Designing a nanobody against an IS402-like domain protein

The target is an insertion element IS402-like domain-containing protein from Actinomycetes: MSERKPYPSDVSDEQWALIEPVITAWKDRHRSVSGHQGAYDMREIVNAILYQGRTGCQWACLPHDLPQKSATYYYFAAWRDDGTDQVIHELLRCQVRERARR

The binder is a nanobody that starts as: EVQLLESGGGEVQPGGSLRLSCAASGFTVSKYSMSWYRQAPGKQREWVSTINSRGSIAYAESVKGRFTISRDNAKNTLYLQMSSLRAEDTAVYYCAKFEIWFNGRTRRYRANMYWGQGTLVTVKP

Computed backbone of the complex, before any changes:
């Protein structure tokens, strides 16, 4: 994992542990895409999507220390279209609600 | 059918060690993301550690350096080695299996979490 300044939108280790199996299962089902990428850290892709969602920035304006817009948008669109984004969102929402009750 | 049976809990002094086991049946432990969670009295269940199907490991910040997750594929068993135990580690510890599948009917991914019965760890003052 490349060293970079953490953003407030970055997933925590707890959140990543919940999300990572979803992404692994998705990539296993879409192996031709997985073999094509080779270079991108999926946690960083998620972080870029969350950064864009938090800030509202255009994809072209993603910070250079996050994955490039084309790769990030590719996964964003694929996950939106097949519902994977909703599974991820539900996992993150449940984690946040449980913590908020303290 | 998925079954998870935790064992190895007990009473221990501060600074002590315990090894928890989770014997699994109905599935192969190494093919799934396996986790430990814990729940202290009056608190919500909290994540402790995960080992995924590729062998990558993550820990909650509160247990890093003190707890070690592992698995024994021949015995189909998940472990949690706990050391330098503190009073705040007192909890019922749960083994969990995370499962993802694609529902062809709805064309959506679905997720389930399967839980064991838990094993109590008490760190006495």
């Amino acid at each position: 994992m490349s060293e970079r300044k953490p953003y407030p939108s970055d997933v925590s280790d707890e959140q990543w542990a919940l999300i990572e199996p979803v992404i692994t299962a998705w990539k296993d089902r879409h192996r031709s895409v997985s073999g094509h990428q080779g270079a991108y850290d999926m946690r960083e892709i998620v972080n870029a999507i969350l950064y864009q969602g938090r800030t509202g920035c255009q994809w072209a304006c993603l910070p250079h220390d996050l994955p490039q817009k084309s790769a990030t948008y590719y996964y964003f669109a694929a996950w939106r279209d097949d519902g994977t984004d909703q599974v991820i969102h539900e996992l993150l929402r449940c984690q946040v609600r449980e913590r908020a009750r303290r | 059918e998925v079954q998870l049976l935790e064992s190895g809990g007990g009473e221990v002094q501060p600074g002590g060690s315990l090894r928890l086991s989770c014997a699994a049946s109905g599935f192969t432990v190494s093919k799934y993301s396996m986790s430990w969670y814990r729940q202290a009295p009056g608190k919500q269940r909290e994540w402790v550690s995960t080992i995924n199907s590729r062998g990558s490991i993550a820990y909650a910040e509160s247990v890093k350096g003190r707890f070690t997750i592992s698995r024994d594929n021949a015995k189909n068993t998940l472990y949690l080695q706990m050391s330098s135990l503190r009073a705040e580690d007192t909890a019922v510890y749960y083994c969990a299996k995370f499962e993802i599948w694609f529902n062809g009917r709805t064309r959506r991914y679905r997720a389930n979490m399967y839980w064991g019965q838990g094993t109590l760890v008490t760190v006495k003052p």

The site is mostly helical. Binder W47 rests on target D13, E14 and A17, binder S33 meets target P21, and binder N52 hydrogen-bonds to target E20. Binder R54 and K64 form salt bridges with target D28 and D13, respectively. In the binder's CDR3 loop, F98, I100, F102, R108 and Y109 cover target P21, V22, A25, W26, R29, G83 and L91.

Every structure and binding outcome here is computed, with none measured. Numbering runs sequentially along each chain, and the parent sequence is always the best design so far.

Agree or disagree: the N52K/R108N/Y109M variant is a better binder than the parent sequence. Disagree; it is predicted to bind worse. The replacements alter the partners of target E20, G83, W26 and R29 at once. The variant cannot be placed reliably, so the cause stays open.

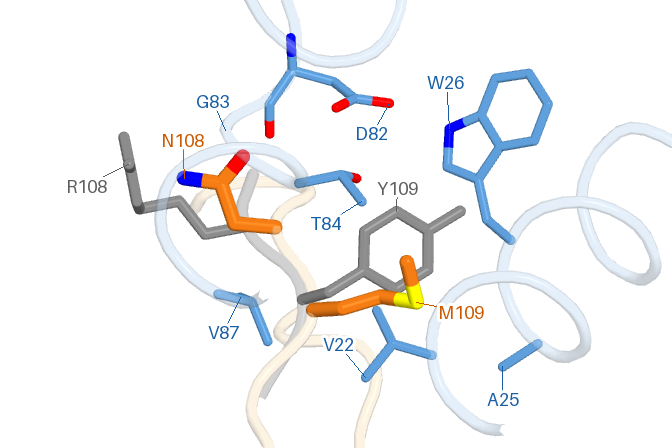
Y109M and R108N near target W26, D82 and G83, with old side chains gray, new ones orange and target residues blue. The close-ups each come from a single predicted structure, whose polar contacts are dashed; a bond that most other predictions lack is treated as absent in the text.

Does the S33F/R108N variant gain or lose affinity compared with the parent sequence? It loses predicted affinity. Phenylalanine may crowd target P21 where the small CDR1 serine fits, but the binding geometry is uncertain and R108N could also contribute.

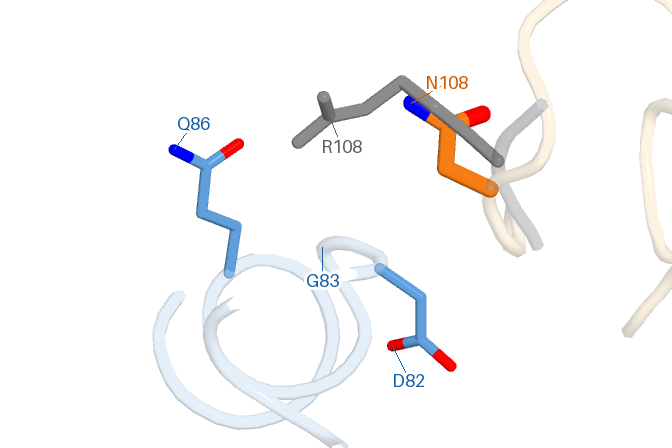
R108N beside target D82, G83 and Q86.

In terms of binding, is R108S an improvement or a regression? Neither; it is predicted to perform on par. Arginine's contact with target G83 gives way to a light touch on D82, and the binder shifts. Its I100 leaves target A25, while its T50 reaches target A17 and its M113 forms backbone hydrogen bonds with target R97 and R99. These changes may offset one another, and the parent sequence stays.

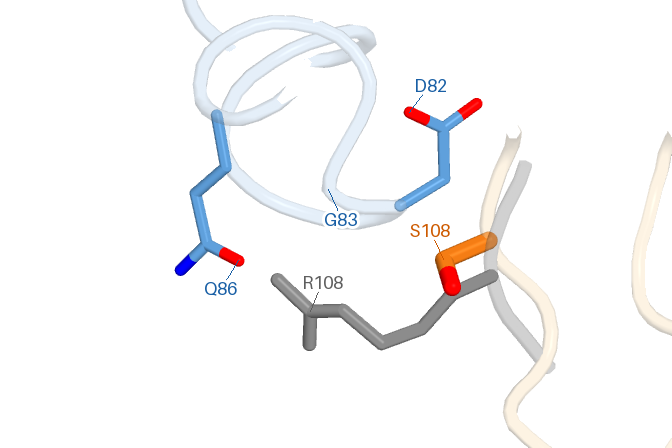
R108S beside target D82, G83 and Q86.

Agree or disagree: Y59V/R108F/M113L binds better than the parent sequence. Disagree; modelled binding is worse. In the parent, binder Y59 and M113 only graze target D13 and L18, while binder R108 lies against target G83. No dependable arrangement emerges to show which replacement matters.

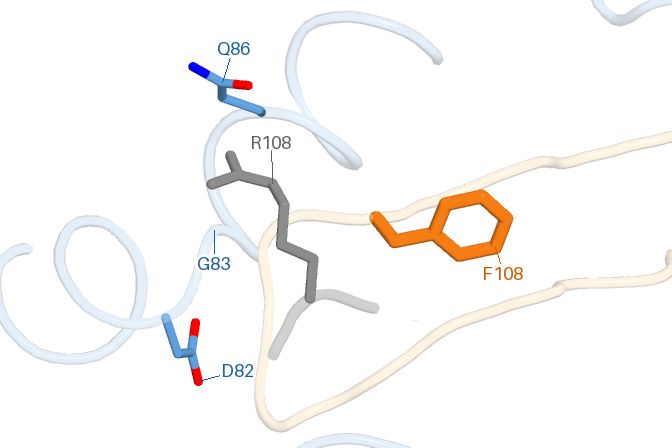
R108F beside target D82, G83 and Q86.

Explain whether S33V/N52Y/Y109I gains or loses affinity. It loses affinity in the prediction. It gives up the amide that bonds to target E20 and the ring that lies on target W26 and R29. Either loss could hurt, though the new contacts are unresolved.

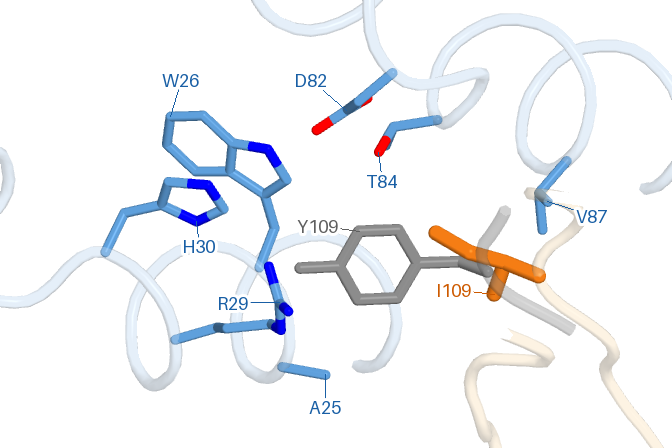
Y109I laid onto the parent's pose, near target W26, R29 and D82.

Is F102W an improvement or a regression? A predicted improvement. Phenylalanine in this CDR3 position rests on target R29, whereas tryptophan only brushes R29 and D82, so local contacts do not explain the gain. A new backbone hydrogen bond between binder M113 and target R99 may contribute. F102W joins the parent sequence.

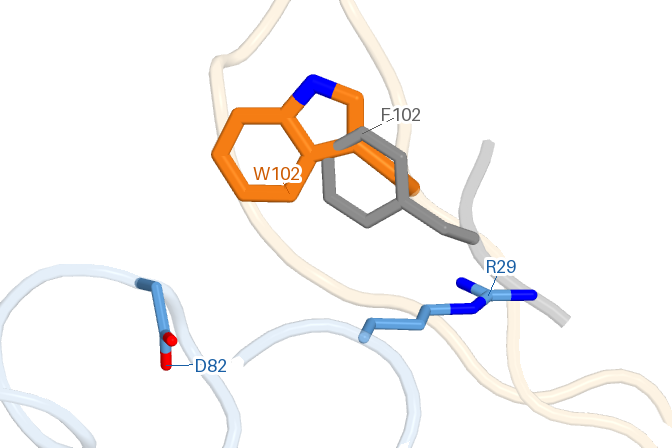
F102W beside target R29 and D82.

Agree or disagree: N52P/R108K/Y109I is a better binder than this new parent. Disagree; it is expected to bind worse. In the parent, binder R108 now forms a salt bridge with target D85, and binder Y109 contacts target W26, R29, H30 and D82. Shorter side chains may reach these poorly, and proline cannot donate a hydrogen bond to target E20, but the variant's placement is uncertain.

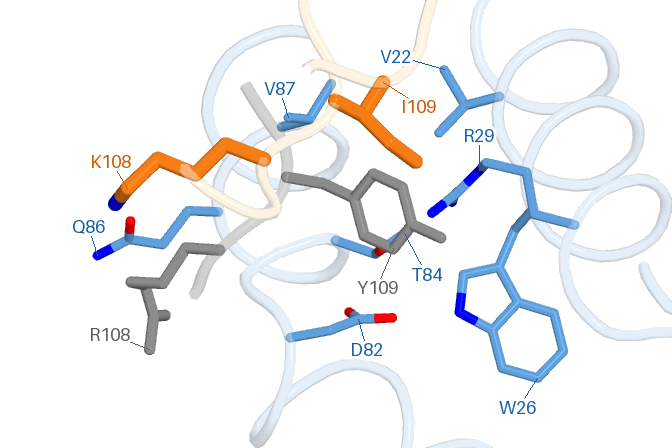
Y109I and R108K near target W26, R29 and D82.

Does A58G/N112Y gain or lose affinity? It loses computed affinity. Binder position 58 in CDR2 skims target A17 either way. In CDR3, asparagine rests against target R99, whereas tyrosine only grazes target R101. That exchange, or glycine's added flexibility, may account for the loss.

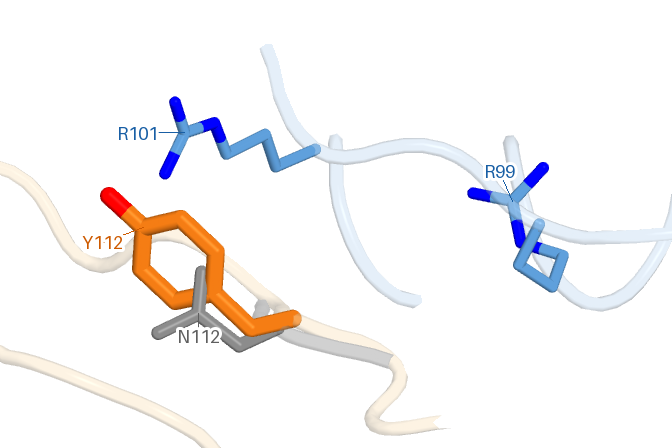
N112Y beside target R99 and R101.

Is Y59H/W102K/R108K an improvement or a regression? A large predicted regression. Binder Y59 has no consistent target contact to lose, but the other replacements remove a ring near target R29 and the arginine paired with target D85. Lysine alone seems insufficient near these aspartates, although there is no trustworthy complex to inspect.

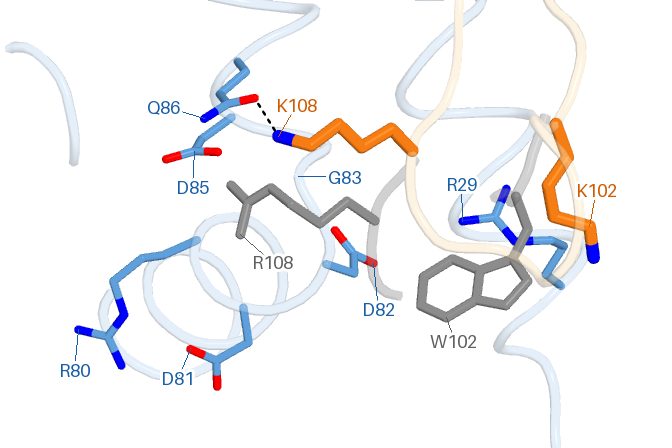
R108K and W102K near target R29, D82 and D85.

Agree or disagree: I100V/W102F/Y109W binds better than the parent sequence. Agree; it is predicted to bind better. Binder W109 keeps tyrosine's contacts with target W26, R29 and D82, including the backbone hydrogen bond to D82. It leaves target H30 but adds A25, T84 and another hydrogen bond to D82. The broad indole, with its NH donor, plausibly suits this partly polar surface.

Binder position 100 trades a backbone hydrogen bond to target R29 for packing against V22, and the restored F102 rests on target R29. Binder N112 and M113 lose their contacts in the target's V96 and R99 region. No replacement can be credited alone, and all three carry forward.

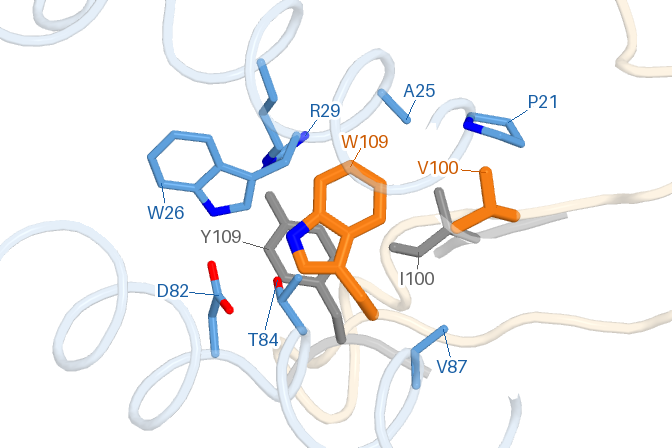
Y109W and I100V near target A25, W26, R29, D82 and T84.

Explain whether F98L/R110K gains or loses affinity. It gains predicted affinity. Leucine keeps phenylalanine's contacts with target P21 and L91 but releases V22, while binder V100 gains target A25. Position 110 of the binder only skims target V87, before and after. A smaller hydrophobic residue may let CDR3 settle better, though the replacements are not tested separately. Both enter the parent sequence.

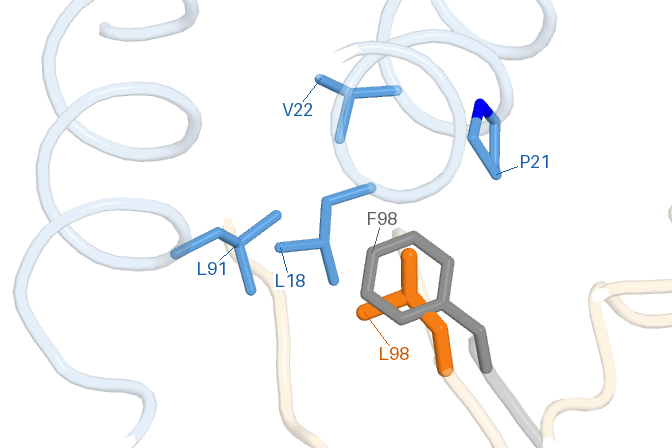
F98L among target L18, P21, V22 and L91.

Is R108I an improvement or a regression? A regression in modelled binding. Isoleucine keeps contact with target D82 and adds G83, but removes a positive charge beside an acidic stretch. Since serine is tolerated in the starting design, charge may not be essential; a greasy, branched side chain may simply suit this polar spot poorly.

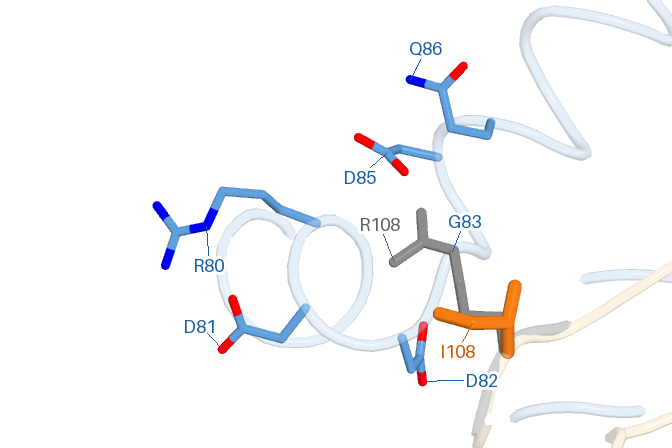
R108I near target D81, D82, G83 and D85.

Agree or disagree: F102L/R108F/Y114S is a better binder than the parent sequence. Disagree; predicted binding is far worse. Binder L102 still meets target R29, and binder F108 puts another hydrophobic group on target D82 and G83. Binder T50 loses target A17, and binder W109 loses target T84. Position 114 of the binder has no persistent target contact, so any effect there is probably indirect.

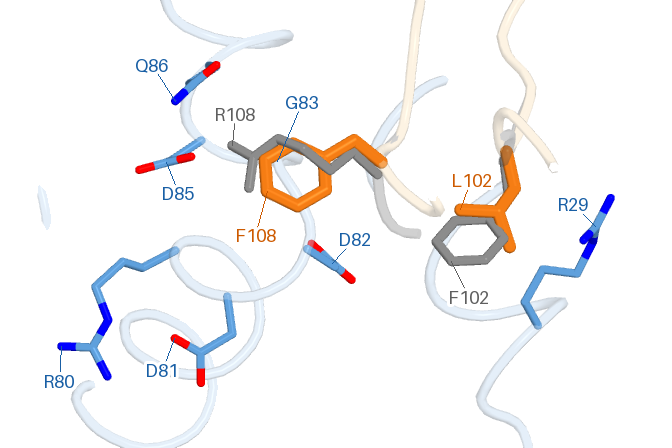
R108F and F102L near target R29, D82 and G83.

Does S33A/W109Y gain or lose affinity? It loses a great deal of predicted affinity. Alanine preserves serine's contact with target P21. Tyrosine regains target H30 but gives up A25, T84 and the extra hydrogen bond to D82. This points toward the tryptophan, although S33A may share responsibility.

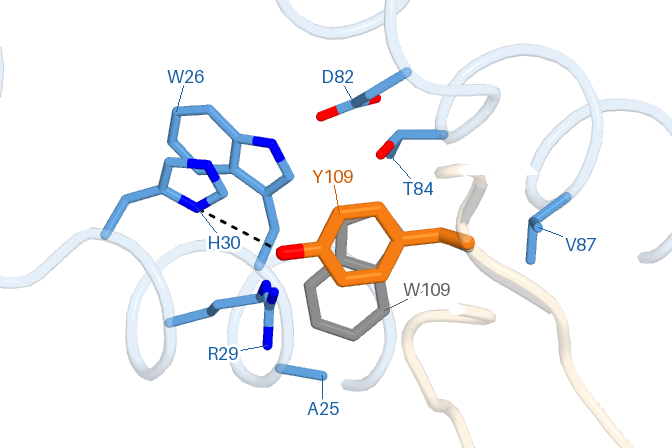
W109Y among target A25, W26, H30, D82 and T84.

Is L98H/F102T/M113G an improvement or a regression? A large regression, as computed. More polar residues replace the leucine on hydrophobic target P21 and L91 and the ring on target R29, while glycine may loosen CDR3. These explanations are tentative because the variant has no well-defined position on the target.

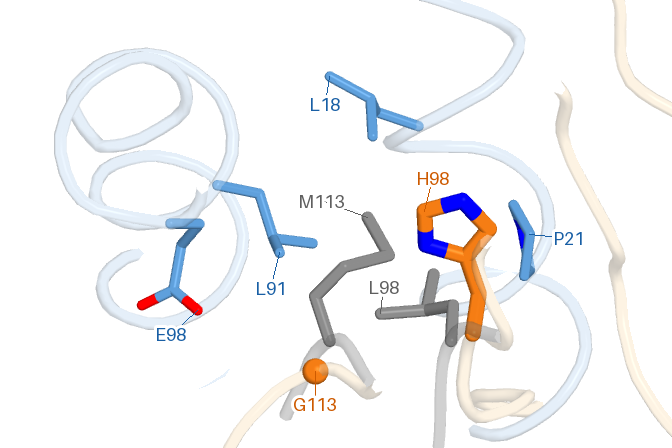
L98H and M113G laid onto the parent's pose, near target L18, P21 and L91.

Agree or disagree: F102L/Y114E binds better than the parent sequence. Disagree; it is expected to bind far worse. Leucine still touches target R29, and binder position 114 still lacks a steady partner. Yet binder V100 loses target A25, and target D82 loses both its packing with binder R108 and its backbone bond to binder W109. Either replacement may disturb the loop's shape.

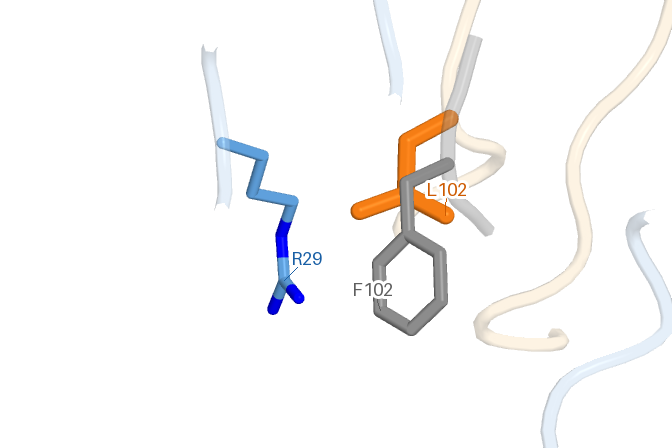
F102L beside target R29.

Explain whether S33V/R107K gains or loses affinity. It loses modelled affinity. Local contacts persist, with valine on target P21 and lysine lightly touching target D82. Elsewhere, binder W47, T50 and N52 lose their links to target D13, A17 and E20, respectively, while binder W115 gains target V96. The branched valine may nudge the nanobody away from this helix.

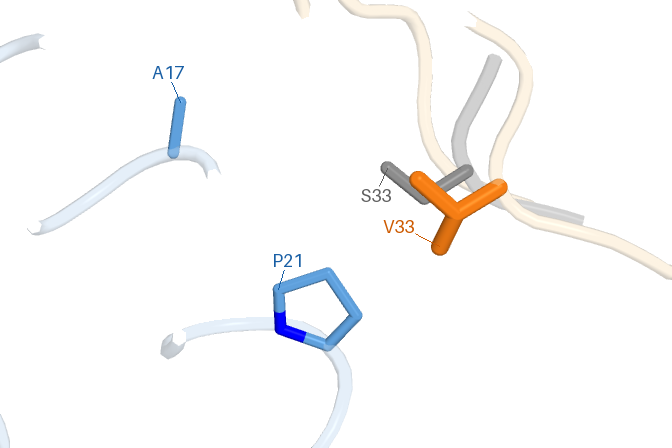
S33V beside target A17 and P21.

Is R54K/F102Y/W109Y an improvement or a regression? A large predicted regression. In CDR2, lysine loses arginine's salt bridge to target D28 and merely brushes T24. Binder Y109 holds target A25, W26 and R29 but loses D82 and T84, while binder Y102 stays on target R29. Neither easing the charge repulsion near target R31 nor a new contact between binder L98 and target L18 appears to compensate.

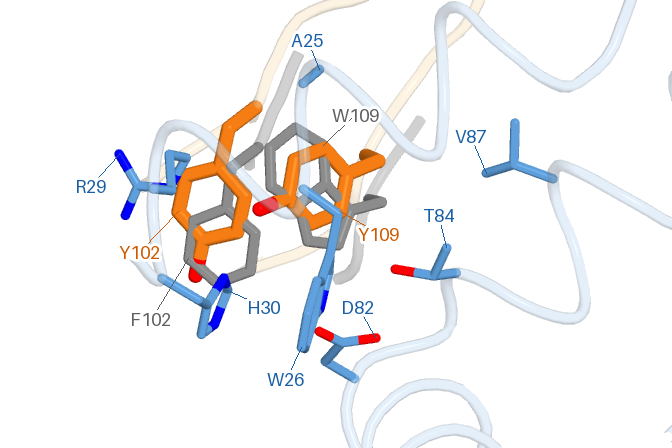
W109Y and F102Y near target W26, R29, D82 and T84.

Agree or disagree: S33M/W109A is a better binder than the parent sequence. Disagree; computed binding is far worse. Alanine is too small to span target W26 and D82 as tryptophan does, and methionine may crowd target P21. The predicted complex is too uncertain to separate these effects.

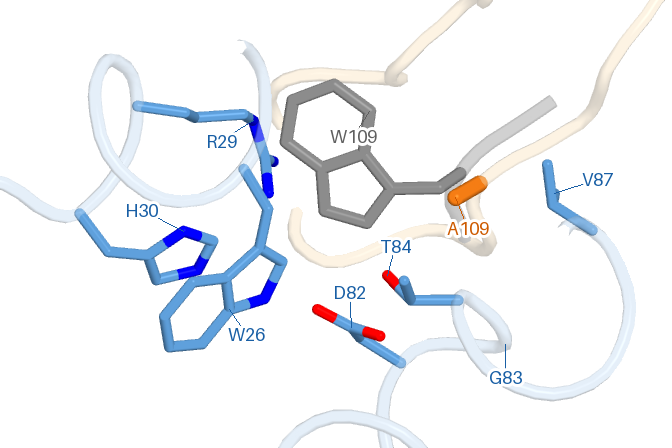
W109A among target W26, R29, D82 and T84.

The best design overall carries F98L, I100V, Y109W and R110K, with position 102 back at phenylalanine. It is predicted to bind far better than the start, and its interface is modelled with moderate confidence. Its sequence is: EVQLLESGGGEVQPGGSLRLSCAASGFTVSKYSMSWYRQAPGKQREWVSTINSRGSIAYAESVKGRFTISRDNAKNTLYLQMSSLRAEDTAVYYCAKLEVWFNGRTRRWKANMYWGQGTLVTVKP

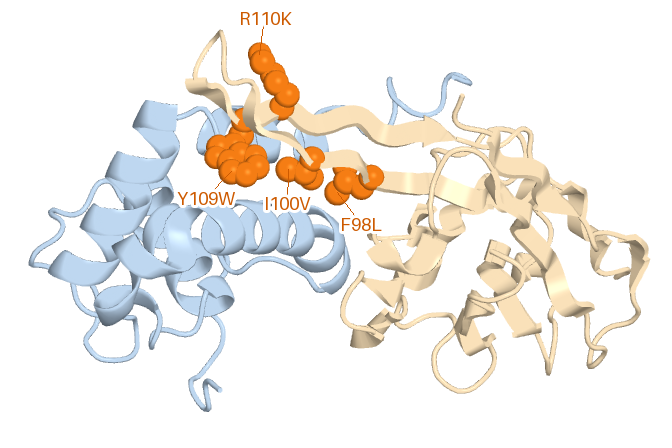
The final complex, with the target pale blue, the binder pale orange and side chains that differ from the start as orange spheres.

Against this target, the predictions favor a CDR3 that links the helix around target W26 with the region around target D82. On the binder, that means tryptophan at 109 for broad packing and hydrogen bonding, modest hydrophobic residues at 98 and 100 for target P21, V22, A25 and L91, and phenylalanine or tryptophan at 102 near target R29. Binder position 108 suits arginine, with serine tolerated in the starting background. The favored design also keeps binder S33, W47 and T50 against the helix, binder N52 bonded to target E20, and binder R54 and K64 paired with target D28 and D13.

The predictions disfavor hydrophobic residues at binder position 108, bulk at 33, smaller residues at 109, nonaromatic residues at 102, and replacing N52 or Y114. Of these warnings, only the one at 108 is backed by a single replacement; the others are inferred from combined changes.